The target is a peptidase C39-like domain-containing protein from unclassified Queuovirinae.

Target sequence: MMQHLMQPTPDSCMATCMGMIVGLSADQAYNEFHERLYYKRDKGEWYDDILDEYKIPYSYGHPRKNTIFGDAIFILTTPSLNMKGGTHAILALSTFEGNIRILDPIRGWPLKKYYVWGEPNLPNEVELTSWSVDLIIPARLEVK

Starting minibinder: DDDDVDDDDVSVDEYPGRKVKLLVLLYKGKPIMQILRYKDGEITIRASVEVNSEKELKKYKKVIKKLLKKLPKEERKAIKKVLKL

Folding the sequences together gives this model.
Amino acid sequence: MMQHLMQPTPDSCMATCMGMIVGLSADQAYNEFHERLYYKRDKGEWYDDILDEYKIPYSYGHPRKNTIFGDAIFILTTPSLNMKGGTHAILALSTFEGNIRILDPIRGWPLKKYYVWGEPNLPNEVELTSWSVDLIIPARLEVK
Amino acid sequence: DDDDVDDDDVSVDEYPGRKVKLLVLLYKGKPIMQILRYKDGEITIRASVEVNSEKELKKYKKVIKKLLKKLPKEERKAIKKVLKL
């Protein structure tokens, strides 16, 4: 089971999402990935290079489709709830039955809002309604 | 005929990647099957639909056959072999 990680800094959501996928701690993911994903992004470094290094298969999202389907992990770009005009990276975990769970790296920060799937139950939860799909990491699939 | 599958009810979404291509088969807007095609030629398939009768099984077989017609011939043949269609 993938464990939620809380991003260690306000700007490390992308590195933290990658840490959840590859199974690192939040601090390890920051140290390994944050420079590459945040500061070297204009030099062409991105999630796919890291997934290739970890030998994790993935597909790219479609520019005009934001469908979430199971069994897969989705890396999403969303509007930031906590930084005006900014964007925010989160994960969506989807089962084949259509159950969707959001892992938002900002969750756990005091006074910060975070995304959930479906009806919010707490004051700092916000229903996810707008996103683009960056990458899709399919679960291993079997035909019965 | 109650069992006929409408062409407008089926679609295939394709998601490219460096090492795997993902195909999502949809029936009436719902994803019903995922097909991973790896660069080395391996194909894995996951379908999960709740089938509660022989009539439903026949319907879903027709749905899948119609969806596979939307794929290039080589992919269709390879997938049919795995599914035994």

All structures and outcomes here are computed, not measured, and reflect how a model rates each predicted interface.

## Trial 1: L26F/L36I

L26F/L36I scores above the starting design and becomes the reference. On the binder's second strand, Leu26 has no steady contact, whereas the larger Phe26 reaches target Thr67. On the third strand, Ile36 rests against target Pro138 just as leucine does. The added aromatic contact is the likelier source of the gain, though neither swap is tested alone.

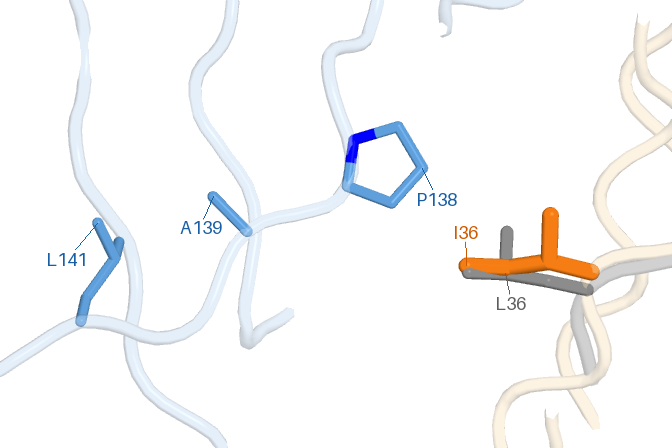
L36I near target Pro138, Ala139 and Leu141, with the old side chain gray, the new one orange and target residues blue. The close-ups each come from a single predicted structure, whose polar contacts are dashed; only those that persist from model to model count as bonds in the text.

## Trial 2: P16M/V24T/Q34G

P16M/V24T/Q34G scores far below the reference, and the model cannot place it reliably. In the reference, the binder's loop residue Pro16 forms a backbone hydrogen bond with target Tyr60, Val24 lies against target Phe69, and Gln34 hydrogen-bonds to the backbone of target Gly70 and Asp71. A looser loop, a polar threonine beside the ring or the missing glutamine side chain could each be responsible.

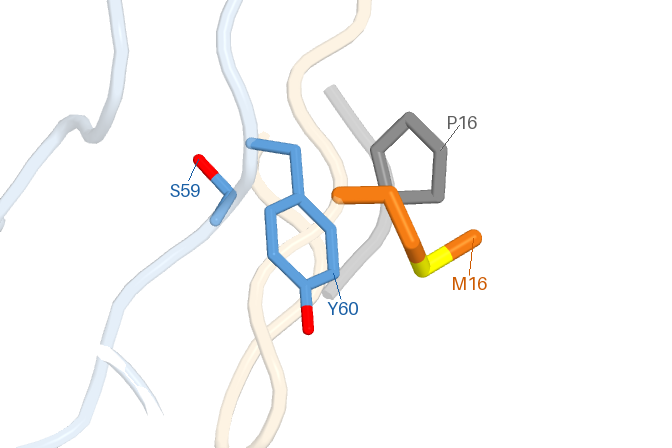
P16M beside target Ser59 and Tyr60, with the variant laid onto the earlier design's pose.

## Trial 3: K19G/V20N

With K19G/V20N, the design scores below the reference. Binder Lys19 only grazes target Asp52, and glycine makes no steady contact. Binder Asn20 trades valine's nonpolar contact with target Pro57 for hydrogen bonds to target Ser59 and the Tyr58 backbone. Binder Gln34 also loses its bond to target Gly70. The new hydrogen bonds apparently do not offset these losses.

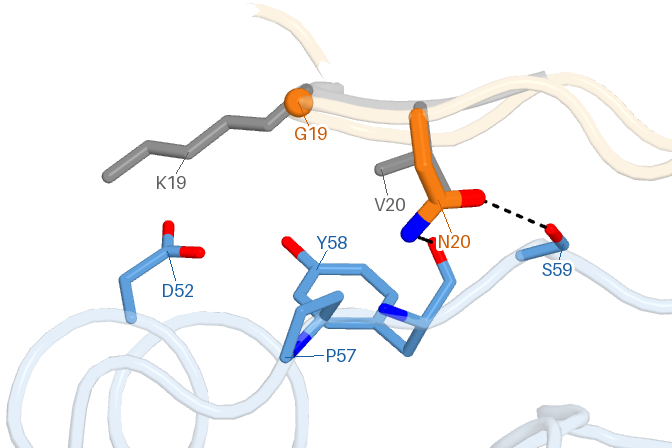
V20N and K19G with target Asp52, Pro57, Tyr58 and Ser59.

## Trial 4: R18N/V24R

R18N/V24R scores far below the reference and yields no trustworthy pose. In the reference, the binder's loop residue Arg18 forms salt bridges with Asp48, Asp49 and Asp52 on a target helix and hydrogen-bonds to target Tyr60. Short, neutral asparagine cannot supply those salt bridges. Arginine at binder position 24 also puts a charge where valine meets target Phe69, so either swap could be costly.

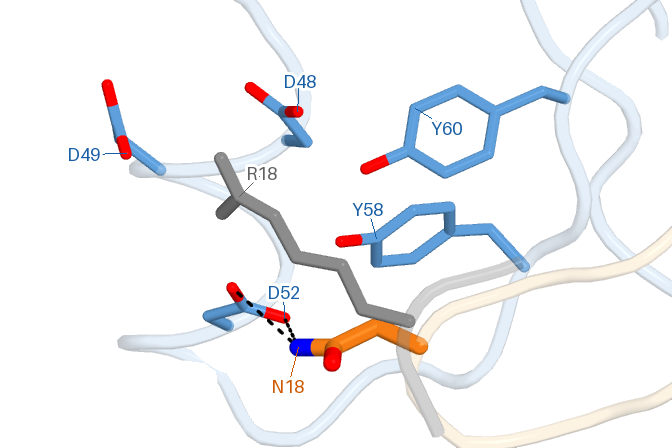
R18N with target Asp48, Asp49, Asp52, Tyr58 and Tyr60.

## Trial 5: Q34D/I36M

The pair Q34D/I36M scores far below the reference, with no dependable placement on the target. Unlike binder Gln34, aspartate has no side-chain hydrogen to donate to the target backbone, and it would bring negative charge near target Asp71. Binder Met36 replaces a branched contact with target Pro138 by a more flexible chain. The aspartate looks the harsher change, but that is an inference.

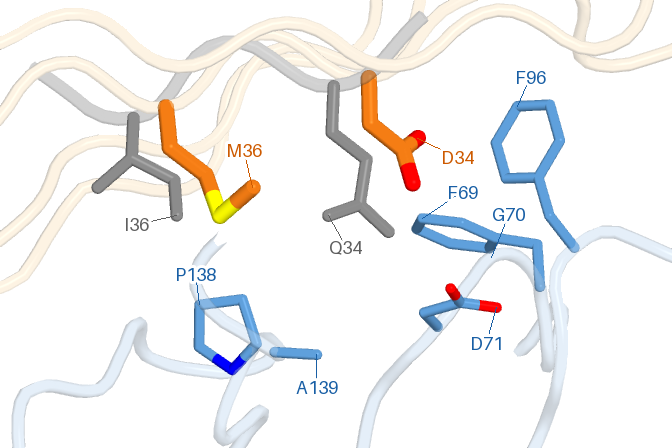
Q34D and I36M near target Gly70, Asp71, Phe96 and Pro138.

## Trial 6: R46H

R46H scores level with the reference and is not kept. On the binder's fourth strand, Arg46 contacts target Asp71 and Phe96 and hydrogen-bonds to the Ala139 backbone. Histidine keeps Phe96 and adds target Arg140, while binder Gln34 loses its bond to target Gly70. The ring's contacts seem a roughly even trade.

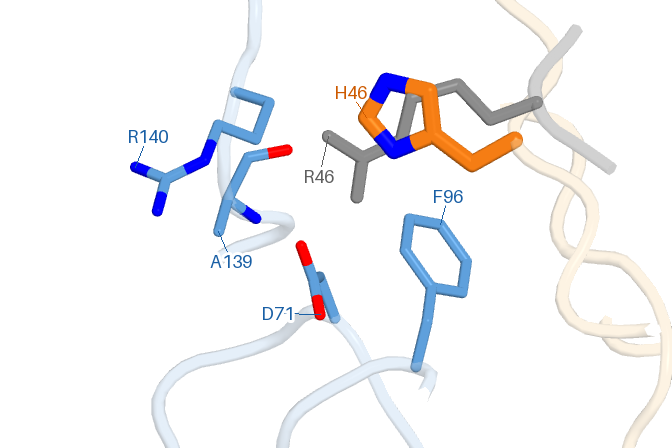
R46H among target Asp71, Phe96, Ala139 and Arg140.

## Trial 7: R46N/S48T

R46N/S48T scores below the reference. Binder Asn46 merely brushes target Ala139, giving up arginine's contacts without gaining histidine's. In the following binder loop, Ser48 sits against target Phe96, while threonine makes only glancing contact there. Thinner packing at both positions probably explains the drop.

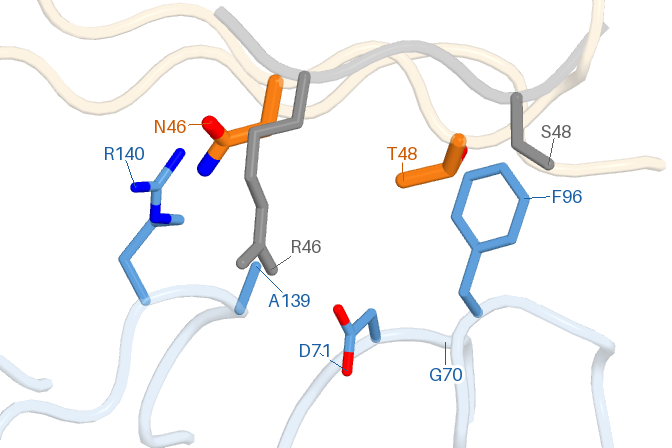
R46N and S48T near target Gly70, Asp71, Phe96 and Ala139.

## Trial 8: I36L/S48G

I36L/S48G scores above the reference and replaces it. The restored binder Leu36 still meets target Pro138, and Gly48 has little contact with target Phe96. Other contacts shift: binder Leu22 reaches target Ile136, binder Pro31 gains Phe96 as Arg46 leaves it, and binder Gln34 packs against target Gly70 instead of hydrogen-bonding to it. Glycine may let the binder settle differently, but the contacts give no clear cause.

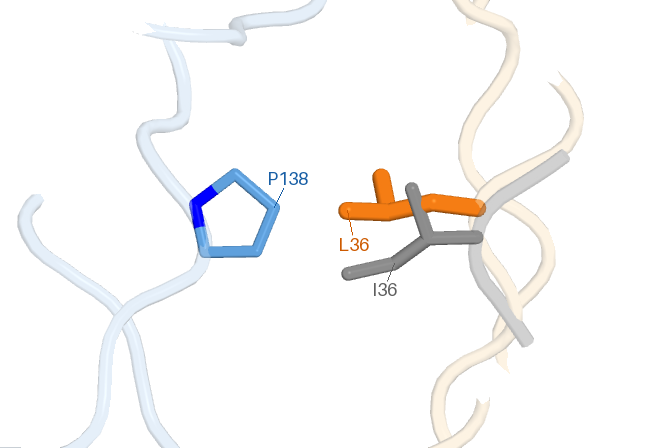
I36L beside target Pro138.

## Trial 9: P31A/D40N/R46H

P31A/D40N/R46H scores about even with the reference, which stays. Binder Ala31 loosens proline's contact with target Phe69 and Phe96, and binder position 40 has no steady contact either way. Binder His46 removes a close approach between the positive charges of binder Arg46 and target Arg140, and it reaches Phe96. Small gains and losses may cancel.

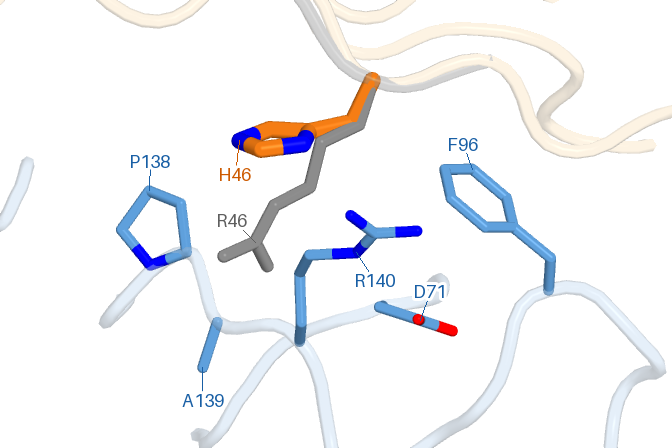
R46H with target Asp71, Phe96, Pro138, Ala139 and Arg140.

## Trial 10: P16M/M33Q/L36R

For P16M/M33Q/L36R, the score is far below the reference, and the pose is uncertain. Binder Met33 has only marginal contact with target Phe96 to lose. The stronger suspects are binder Arg36, a charge where leucine covers target Pro138, and binder Met16, which removes proline's restraint on the loop bonded to target Tyr60.

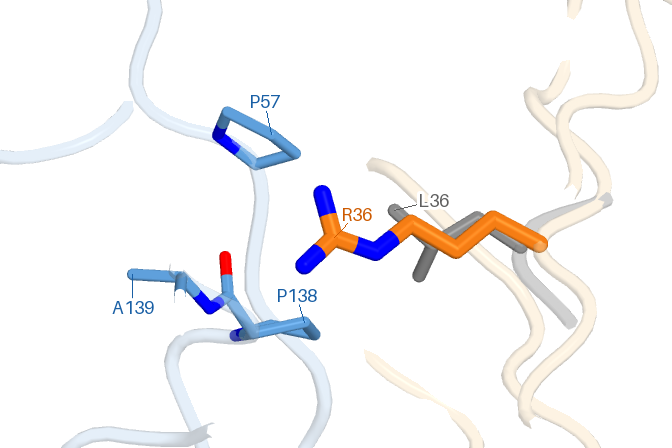
L36R near target Pro57, Pro138 and Ala139, with the variant laid onto the earlier design's pose.

## Trial 11: G17A/K19A/M33N

G17A/K19A/M33N scores far below the reference and has no reliable pose. All three original binder residues only skim the target, so direct contacts do not explain the size of the drop. Gly17 and Lys19 flank binder Arg18, and alanines may disturb that loop, since glycine allows backbone angles that alanine disfavors.

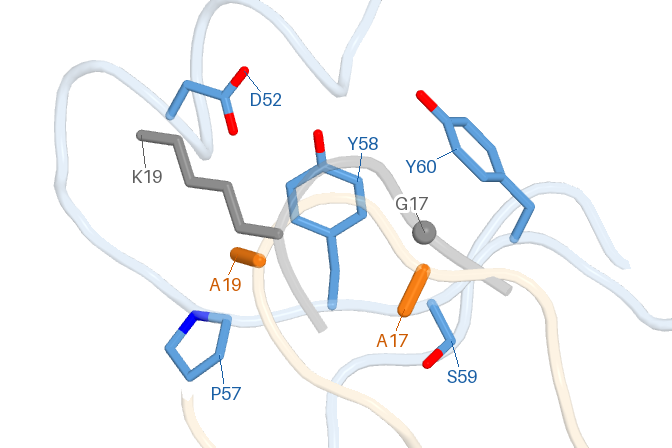
G17A and K19A near target Asp52, Tyr58, Ser59 and Tyr60.

## Trial 12: P31A/Y38W/V49P

P31A/Y38W/V49P scores above the reference and is carried forward. Binder Trp38 lies against target Pro57, which tyrosine hardly reaches. In a binder loop, Pro49 meets target Phe96, where valine has no steady contact, while Ala31 again eases away from the target. Binder Val20 and Gln34 regain hydrogen bonds to target Ser59 and Gly70, respectively. The two new pairings of proline with an aromatic ring plausibly drive the gain.

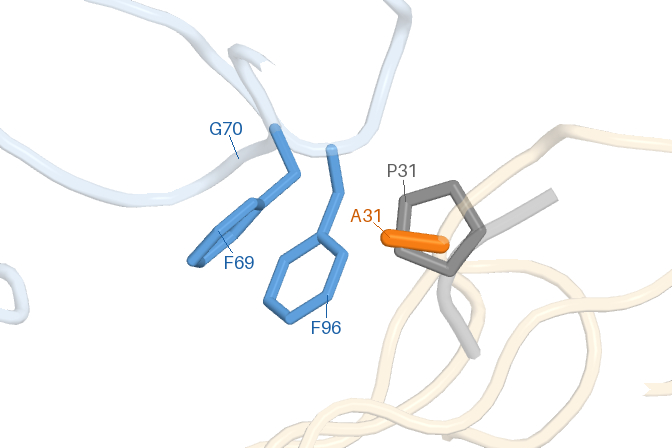
P31A near target Phe69, Gly70 and Phe96.

## Trial 13: A47P

On its own, A47P scores above the reference and takes its place. Alanine and proline at this fourth-strand position both just graze target Phe96. However, neighboring binder Arg46 gains a hydrogen bond to the backbone of target Asp71. Proline probably helps indirectly, by restraining the backbone so that the arginine is better placed.

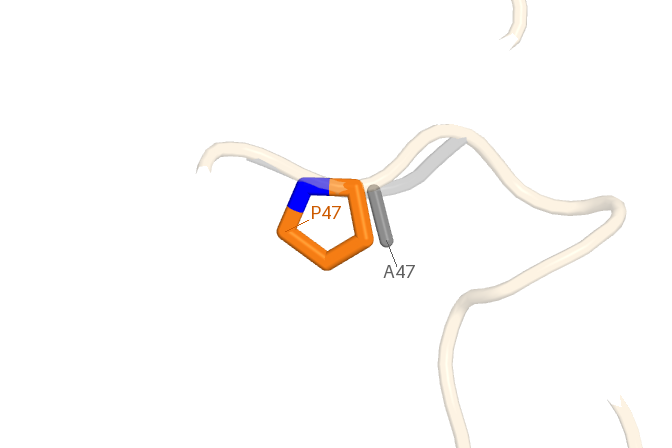
A47P, with no target residue close enough to be drawn.

## Trial 14: A31P/Q34T/P47F

A31P/Q34T/P47F scores far below the reference. Binder Thr34 keeps contact with target Phe96 but lacks glutamine's hydrogen bonds to target Gly70 and Asp71. Binder Pro31 and Phe47 make only slight contact, and binder Arg46 loses its bonds to target Asp71 and Ala139. Losing both sets of hydrogen bonds likely outweighs the extra packing gained by binder Leu22 and Leu36.

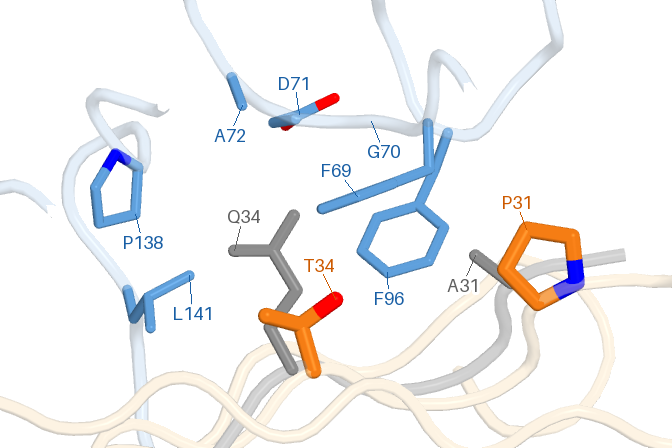
Q34T and A31P near target Phe69, Gly70, Asp71 and Phe96.

## Trial 15: R46Y/P49N

With R46Y/P49N, the score falls far below the reference. Binder Tyr46 contacts target Pro138 and Arg140 but forms neither of arginine's hydrogen bonds, and binder Asn49 largely loses target Phe96. Farther away, binder Tyr15 and Val20 lose their backbone hydrogen bonds to target Ser59, suggesting that the whole binder shifts.

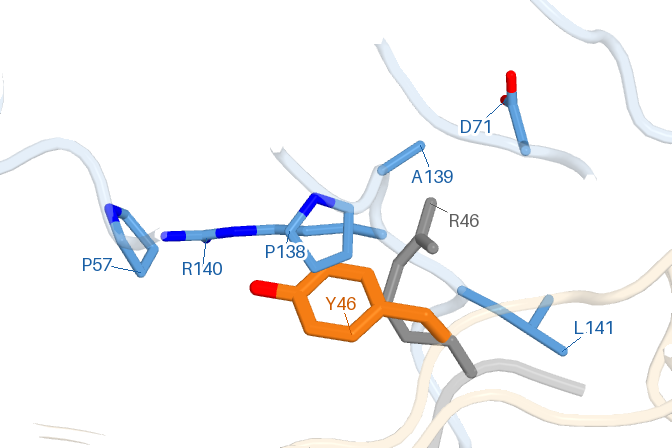
R46Y near target Asp71, Pro138, Ala139 and Arg140.

## Trial 16: L22V/K30G

L22V/K30G scores far below the reference. On the binder's second strand, Leu22 spans target Phe69 and Pro138, whereas the shorter valine loses Phe69 and scarcely reaches Pro138. Both backbone bonds to target Ser59 disappear too. A gap in the nonpolar center is a likely cause, although binder Gly30 could also weaken the third strand.

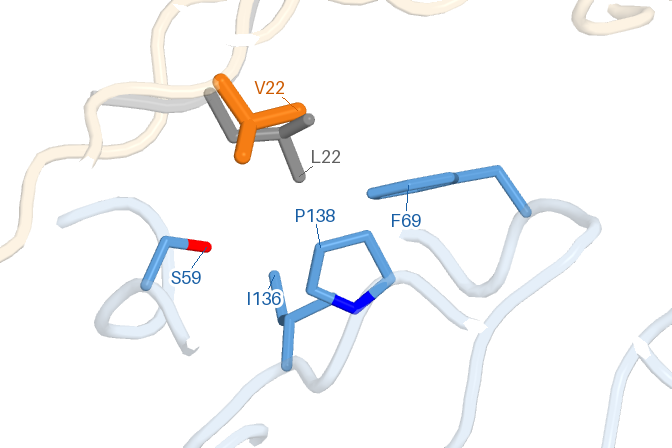
L22V among target Ser59, Phe69, Ile136 and Pro138.

## Trial 17: E14Y/M33S

The swaps E14Y/M33S score far below the reference. Before and after, binder position 14 only brushes target His62, and position 33 only brushes target Phe96. Binder Arg46 loses its bond to target Asp71 and its contact with Pro138, but the contacts do not show why. Met33 may support the binder's own fold.

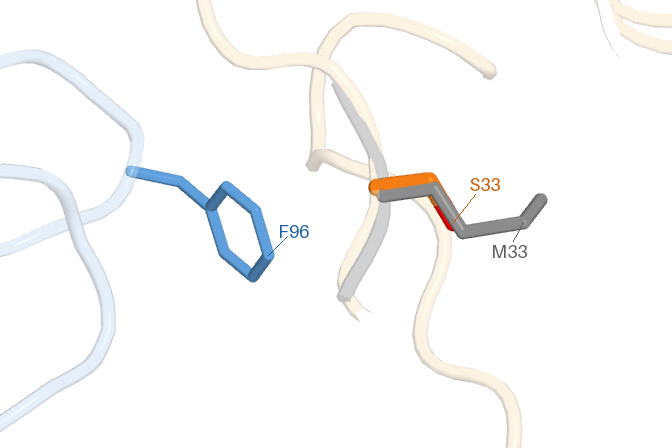
M33S near target Phe96.

## The final design

The best design is the one from trial 13, which scores far above the start and has a confidently predicted interface. It carries L26F/P31A/Y38W/A47P/S48G/V49P.

Final sequence: DDDDVDDDDVSVDEYPGRKVKLLVLFYKGKAIMQILRWKDGEITIRPGPEVNSEKELKKYKKVIKKLLKKLPKEERKAIKKVLKL

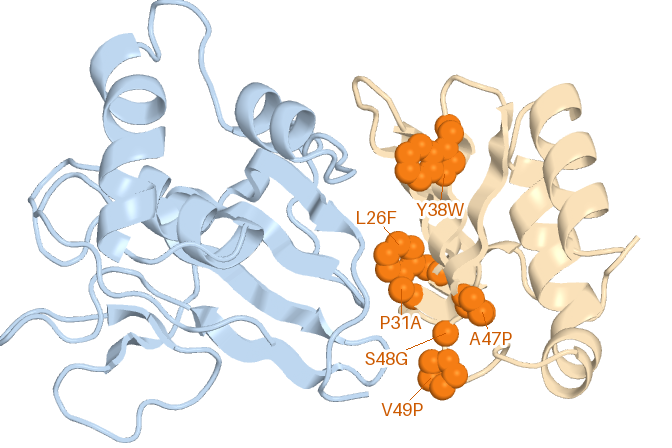
The final complex, with the target pale blue, the binder pale orange and side chains that differ from the start as orange spheres.

## What the target wants

The predictions favor a binder sheet that presents nonpolar side chains: Tyr15, Leu22, Val24 and Phe26 around target Phe69, leucine or isoleucine at 36 on target Pro138, Trp38 on target Pro57 and Pro49 on target Phe96.

Polar contacts frame this patch. Binder Arg18 pairs with the target's three helical aspartates, and binder Asp13 with target Lys65. Binder Tyr15, Pro16 and Val20 bond through their backbones to target Ser59 and Tyr60. The long side chains of binder Gln34 and Arg46 reach the target backbone at Gly70, Asp71 and Ala139, with Pro47 apparently positioning the arginine. Histidine at 46 is tolerated in designs without that proline.

The predictions disfavor shortening binder residues 18, 22 or 34, placing polar or charged groups at 20, 24 or 36, altering the 16–19 loop, and replacing Met33 despite its slight contact. These warnings come from combined swaps, so each position's share remains uncertain.